Mutating a minibinder against a Lactobacillaceae amidase-domain protein

The starting design is a 69-residue minibinder that lays its helices and a short strand against an N-acetylmuramoyl-L-alanine amidase domain-containing protein from Lactobacillaceae. All structures and binding outcomes described here are computed, and none has been measured.

The target sequence, which may be one domain of the protein: MEYRYGKPEGVVVHETANYNDSISGEINYAMNHYNSAFVHSYVDDSRIINVANTDLKCWGSGGGGNARFVQFEQVEVHSADSFASEVNNAAYYTAYLLNKYGLGVQTEQNGSGTIWSHHNVSQNLVDTDHTDPDGYWTTNANSFFGTGYNMATFTELVEYYYVQF

The starting binder sequence: MIKFKDYLEEIEKNPELKKKSKELFLKEFPGFSKEEVDKYVDEYAIVFDKNDPKYKEHLKGVIDFIKSK

This is the structural model for those sequences.
């Protein structure tokens, strides 16, 4: 099951929306339900775990997103240190994937870009109503640090790692 | 903030850390076969030691970044 042009064109960042579940719980569920939905990788505050070959598409965000993107989930974490570590790990992994496939760093705008949220895919490629990871990032950055965290902030951290490859 | 890539390369050079990450994966996912774990952990599993001073130093830099926003 190949991407529409034989390789990925970017990365989609998700979050699981399961407050009380662990990375192990999410992976176990995905492996037992892979016909329904799955992503390539899972990220939490201490691990980056790839569970499907990123050279082949997954079923994470509908047909238009699945045909184009490597996709990963952020598992919900519950402390300031864990949140900072998780957003770090997600940004590093995104930069790694962009470098691996020879892609640039460009936050989605008007249906174009290499870094997409599941919210961006819902708005611009498939007719769905997903908004992740926006609320998870905003709520936790505000609660733990009194600041914001969004796709622009995420892209800054991705760029920080990308230029180091 | 230290370069996180350099931290990861140090982990990859340490065979005891790779062995530990497979042991941690099997502990976390008891329903997975050893063959499944060998496939996934050997390819893309990165496991961090929260007590490592280099990890703690890097995390401080990430927190400072978030606070600046």
């Amino acid at each position: 099951m190949e991407y529409r042009y034989g390789k990925p064109e970017g990365v989609v960042v998700h979050e699981t929306a399961n407050y009380n579940d662990s990375i192990s719980g999410e992976i176990n569920y995905a492996m037992n339900h892979y016909n329904s939905a799955f992503v390539h990788s899972y990220v939490d505050d201490s691990r980056i775990i790839n569970v499907a070959n990123t050279d082949l598409k997954c079923w994470g965000s509908g047909g238009g997103g699945n045909a184009r993107f490597v996709q990963f989930e952020q598992v919900e974490v519950h402390s300031a240190d864990s949140f900072a570590s998780e957003v770090n790990n997600a940004a590093y992994y995104t930069a790694y994937l962009l470098n691996k496939y020879g892609l640039g760093v460009q936050t989605e705008q008007n249906g174009s870009g290499t870094i997409w949220s599941h919210h961006n895919v819902s708005q611009n490629l498939v007719d769905t109503d997903h908004t992740d990871p926006d609320g998870y990032w905003t709520t936790n950055a505000n609660s733990f640090f009194g600041t914001g965290y969004n796709m622009a902030t995420f892209t800054e951290l991705v760029e920080y790692y990308y230029v180091q490859f | 903030m230290i370069k996180f890539k350099d931290y990861l390369e140090e982990i990859e050079k340490n065979p005891e850390l790779k062995k530990k990450s497979k042991e941690l994966f099997l502990k976390e996912f008891p329903g997975f076969s050893k063959e499944e774990v060998d496939k996934y952990v050997d390819e893309y599993a990165i496991v961090f030691d929260k007590n490592d001073p280099k990890y703690k130093e890097h995390l401080k830099g990430v927190i400072d970044f978030i606070k600046s926003k």

In the binder's first helix, F4 and L8 rest on target Y92. Binder F25, F29 and F32 cover a largely nonpolar patch that includes target I27, M31 and I49, while binder E28 forms a salt bridge with target R47. The backbones of binder I46 and F48 hydrogen-bond to those of target I48 and S46. The binder's fourth helix runs past target A84, S85 and N88 toward target F145 and L157.

Round 1 tries V47P, and predicted binding is essentially unchanged. In the loop after the binder's strand, valine lies against target R47, whereas proline only grazes target S46 and R47. The valine's packing therefore seems dispensable. The starting design remains the running best.

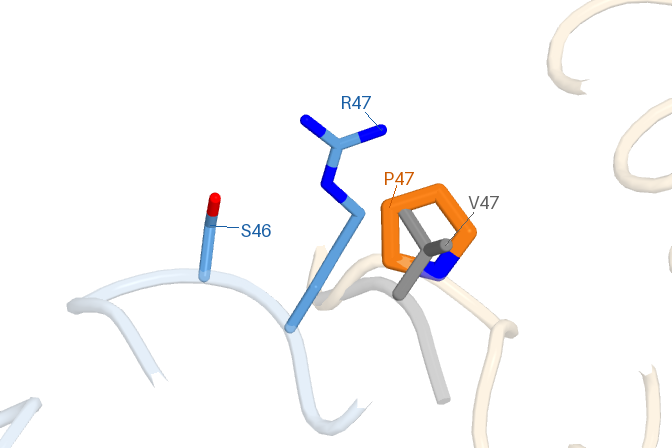
V47P beside target S46 and R47, with the old side chain in gray, the new one in orange and target residues in blue. The close-ups each come from a single predicted structure, whose polar contacts are dashed; the text goes by what most predictions agree on, which may be fewer bonds.

In round 2, A45V leaves the modelled interaction about as strong as before. Alanine in the binder's strand only brushes target I48 and I49, and the larger valine does no more. The mutation is not kept.

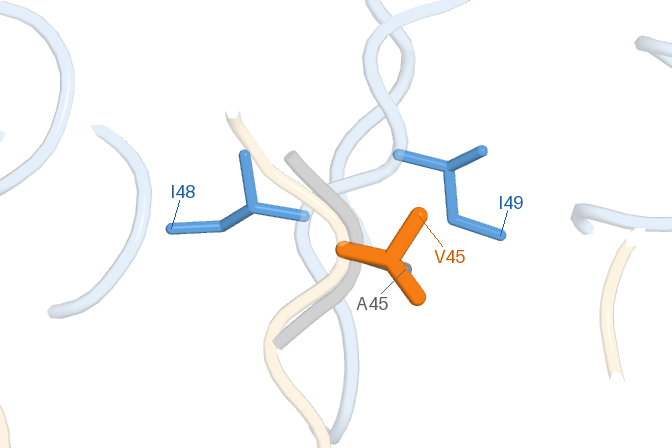
A45V with target I48 and I49.

Round 3 introduces H58Q, with no predicted gain or loss. This fourth-helix histidine hydrogen-bonds to target N88 and Y161 and leans on the tyrosine. The glutamine amide preserves only the bond to Y161, so the other contacts appear replaceable. The running best keeps its histidine.

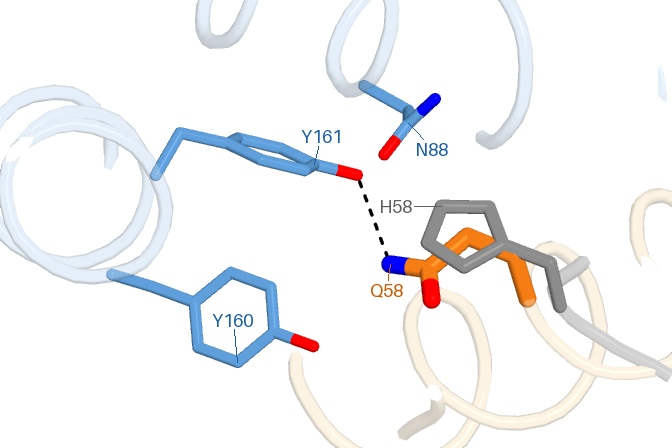
H58Q with target N88, Y160 and Y161.

With Y40F in round 4, the modelled interface holds steady. Either ring, projecting from the binder's third helix, rests against target V51, which suggests that the hydroxyl adds little. Elsewhere, binder E28 loses its hydrogen bond to target S24. The mutation is set aside.

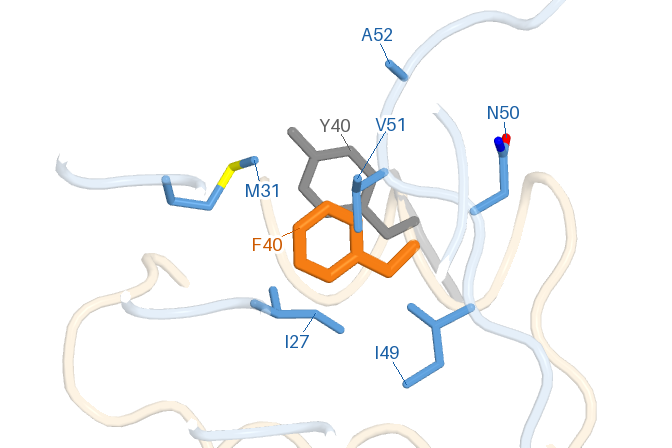
Y40F with nearby target residues, including I27, M31 and V51.

Round 5 makes Y44F, which is a comparable predicted binder. The tyrosine in the binder's strand lies against target Y96, while phenylalanine gives up that contact and merely skims target I48 and I49. The aromatic pairing seems to contribute little in this pose, and the running best is unchanged.

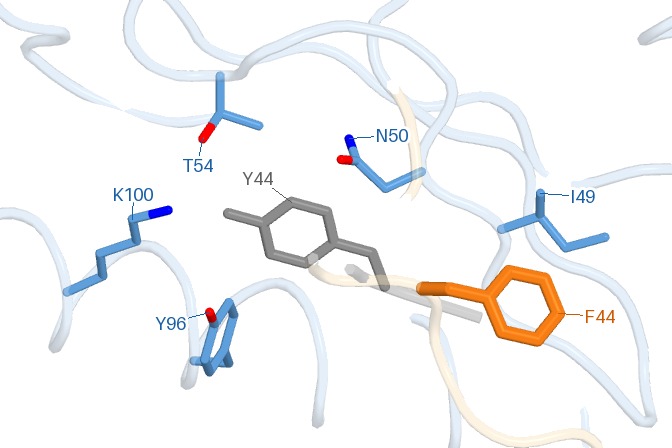
Y44F with nearby target residues, including I49, N50 and Y96.

L8I, in round 6, has no appreciable effect on predicted binding. Leucine and isoleucine both reach from the binder's first helix to target Y92, whose ring apparently accepts either shape of hydrocarbon. Leucine stays.

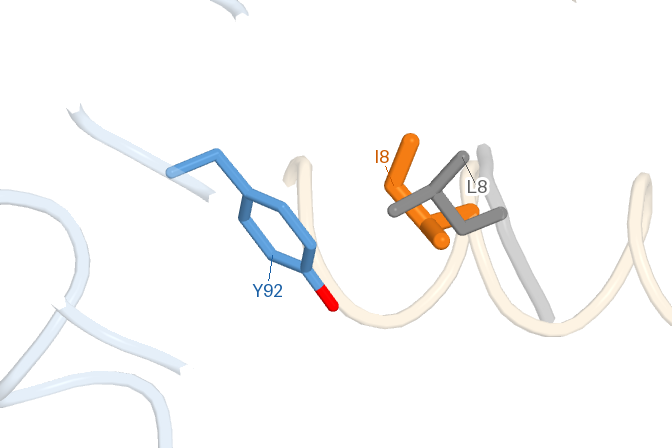
L8I with target Y92.

Round 7 combines L8M, V47R and K67P, and the result is a large predicted loss. The original residues touch target Y92, R47 and F145, respectively, but the mutant cannot be placed reliably, so its contacts are unknown. Proline may disrupt the end of the binder's fourth helix, and the new arginine may be repelled by target R47. No mutation is tested alone to assign the blame, and all are discarded.

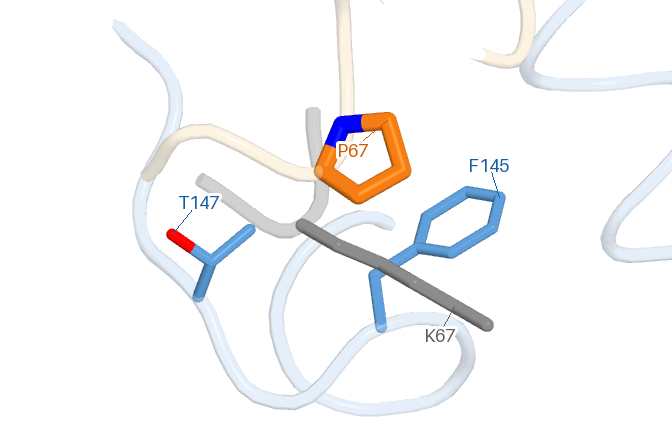
K67P with target F145 and T147.

In round 8, V62I leaves predicted binding level. Both residues sit in the fourth helix against target A84 and N88, so the site seems to have room for an extra carbon without benefiting from it. The running best retains valine.

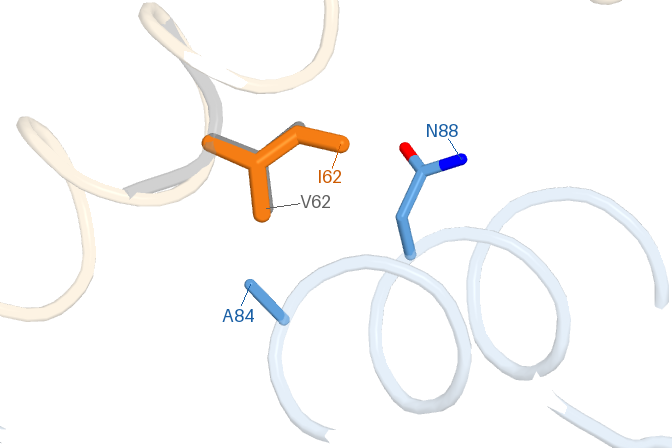
V62I with target A84 and N88.

Round 9 brings K3N, V62T and I63N, which together are predicted to weaken binding. Binder K3 has only a glancing contact with target Q164, but binder V62 meets target A84 and N88, and binder I63 meets target A84 and F145. The mutant's pose is too uncertain to interpret. A plausible cause is the polarity added to this face of the fourth helix, since hydroxyl and amide groups give up water for little return against nonpolar surfaces. The individual effects are unresolved, and the set is dropped.

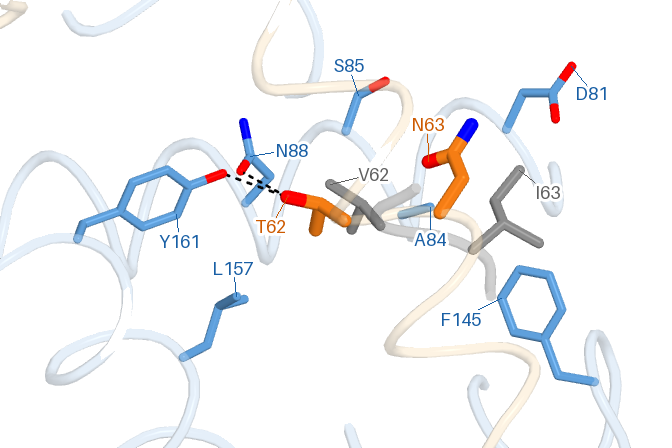
V62T and I63N with surrounding target residues, including A84, N88 and F145.

Round 10 joins E9K, K54E and H58F, and the modelled interaction is about as strong as in the running best. Binder K9 gains a contact with target F165, while binder position 54 has no lasting partner before or after. Binder F58 rests on target N88 but cannot make the histidine's hydrogen bonds. Elsewhere, binder E12 gains a hydrogen bond to target Y96, and binder I46 loses its backbone bond to target I48. These shifts may offset one another, and none of the mutations is carried forward.

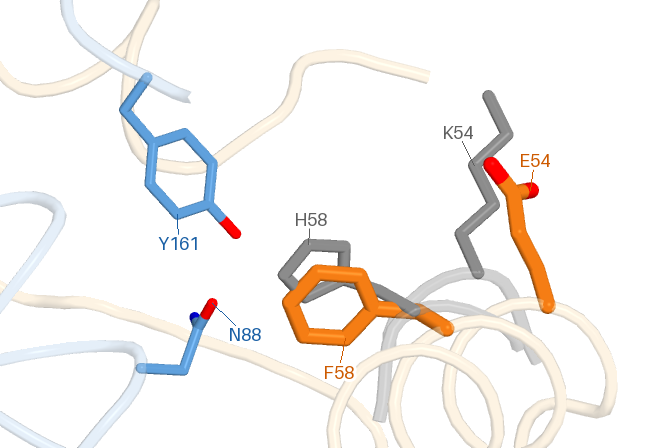
H58F and K54E, shown with target N88 and Y161.

I46T, in round 11, is neutral for predicted binding. Threonine keeps this loop position's backbone hydrogen bond to target I48 but loses the isoleucine's packing against it. That side-chain contact appears to matter little. The mutation is not adopted.

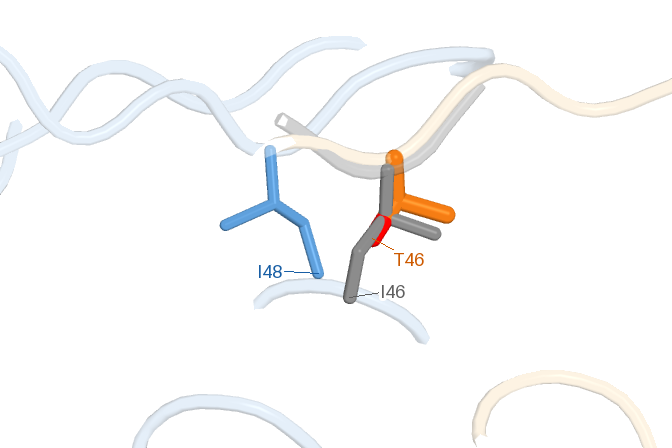
I46T with target I48.

Round 12 tests F4N, K39I and A45I, with no net change in predicted binding. In the first helix, the small polar asparagine loses the phenylalanine's contacts with target Y92 and Y161. Binder position 39 makes no steady contact in either form, while binder I45 settles against target I49, which alanine only brushed. Either the first-helix ring is dispensable or the other mutations compensate for it. The starting design is still the running best.

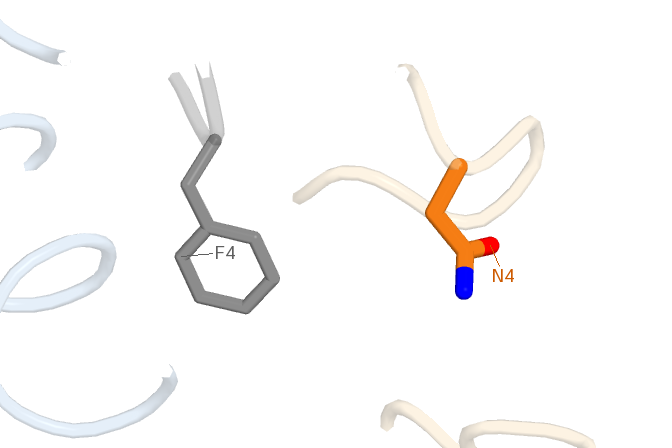
F4N, with the old binder laid onto the new pose and no target residue close enough to draw.

In round 13, F29K makes a poorer predicted binder. From the loop after the second helix, phenylalanine nestles among target I23, S24, I27 and I49, whereas lysine finds no stable contact. Binder H58 also loses its packing against target Y161. The likely explanation is that a patch rich in isoleucine suits a broad nonpolar ring and offers little to a charged amine. Phenylalanine is retained.

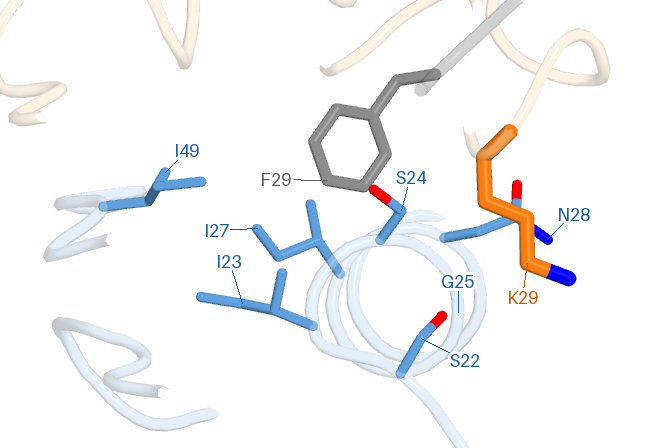
F29K with surrounding target residues, including I23, S24, I27 and I49.

Round 14 makes L59M, and the modelled interface neither improves nor deteriorates. Leucine in the fourth helix touches target D81, A84 and S85, while the more flexible methionine lies against target S85 and N88. One nonpolar contact seems to substitute for another, and leucine stays.

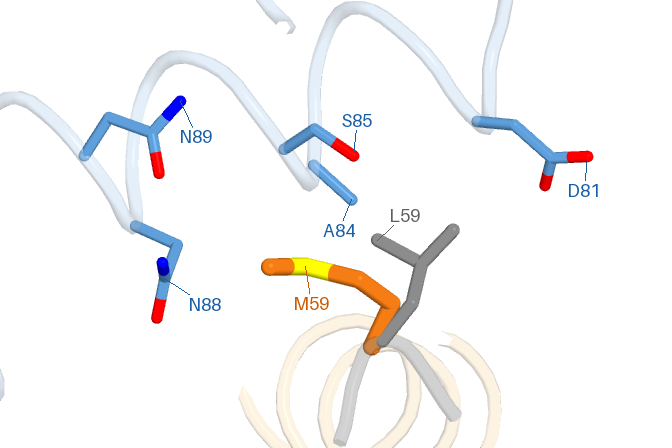
L59M with target D81, A84, S85, N88 and N89.

Round 15 combines A45L, V47P and N51K, and the result is a large predicted gain. Where alanine hardly reached the target, binder L45 makes a backbone hydrogen bond with target I48 and fits against target I48, Y93 and Y96. Binder position 47 leaves target R47 and, as proline, meets target I48, N89 and Y92. Binder position 51, in a loop, has no steady contact with either side chain. Farther away, binder F25 gains contacts with target I27 and M31, while others lapse, including that of binder Y40 with target V51.

Because target I48 previously paired with the backbone of binder I46, the strand appears to have shifted its register, bringing leucine and proline against a tyrosine-rich surface suited to their nonpolar side chains. V47P alone was neutral, as were the variants with valine or isoleucine at binder position 45. The gain may depend on leucine's particular shape or on cooperation among the mutations, but neither A45L nor N51K is tested alone. All three are carried forward in the new running best.

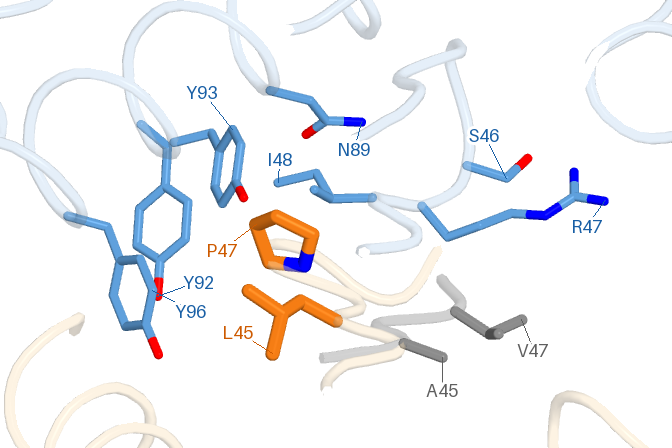
A45L and V47P with surrounding target residues, including I48, N89, Y92, Y93 and Y96.

Round 16 adds G61A, and the modelled interaction gets stronger. Neither residue makes steady contact with the target, so direct packing does not explain the result. Alanine favors helical structure more than glycine does and may steady the binder's fourth helix. Contacts also shift elsewhere: binder F32 gains target S24 and I27, and binder E43 gains target N50, while the losses include that of binder F29 with target I27. The mutation joins the running best.

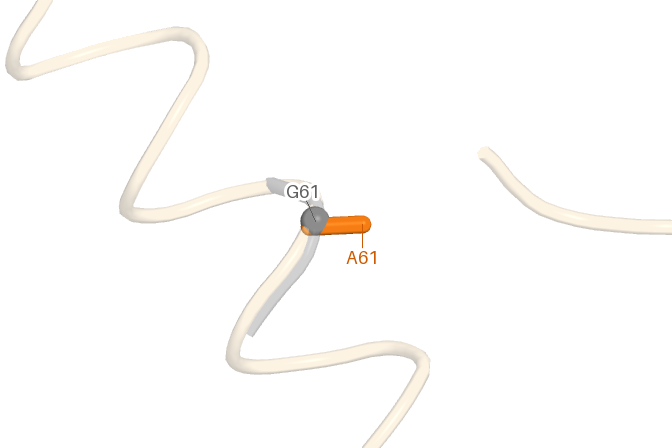
G61A, with no target residue close enough to draw.

Round 17 tries Y55Q, and the modelled interface deteriorates. The fourth-helix tyrosine hydrogen-bonds to target S85, whereas glutamine holds no lasting contact. Nearby, binder K50 loses its packing against target D45 and its hydrogen bond to target S46. Glutamine can form hydrogen bonds too, but it probably lacks the reach and rigidity needed here. Tyrosine is kept.

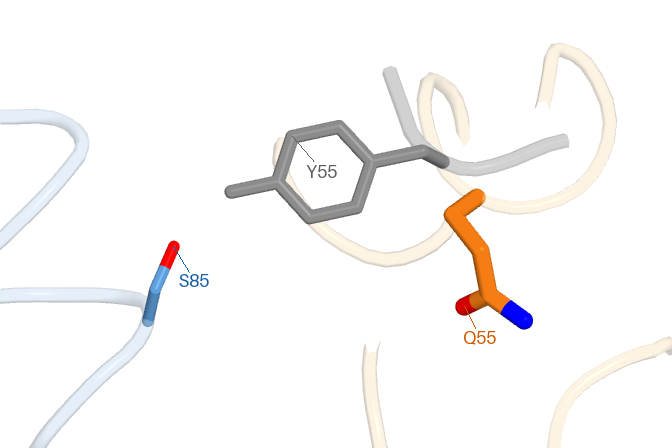
Y55Q with target S85.

The best design overall is the one from round 16. It carries A45L, V47P, N51K and G61A and is a far better predicted binder than the starting design.

Its sequence: MIKFKDYLEEIEKNPELKKKSKELFLKEFPGFSKEEVDKYVDEYLIPFDKKDPKYKEHLKAVIDFIKSK

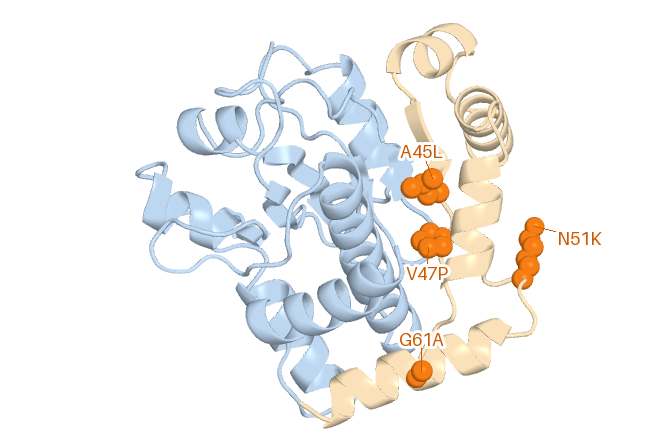
The whole final complex, with the target in pale blue, the binder in pale orange and the side chains that differ from the start as orange spheres.

Against this target, the predictions favor a binder strand that pairs with the backbone of target I48 and N50, here through binder D42, E43 and L45. They favor leucine at binder position 45 and proline at 47, introduced together with K51, to cover target I48, Y92, Y93 and Y96. On one side of the strand, the preferred design sets binder F25, F29 and F32 over the patch around target S24, I27 and I49, with binder E28 opposite target R47. On the other side, it presents nonpolar binder L59, V62, I63, F65 and I66 to the surface around target A84, F145 and L157. In that helix, the predictions prefer alanine to glycine at position 61, and a tyrosine at 55 that reaches target S85.

The predictions argue against lysine at binder position 29 and glutamine at 55. Less certainly, because these were tested only in combinations, they also disfavor polar residues at binder positions 62 and 63, arginine at 47 and proline at 67. Conservative swaps at binder positions 8, 40, 44, 59 and 62 are tolerated in the starting design but bring no predicted gain.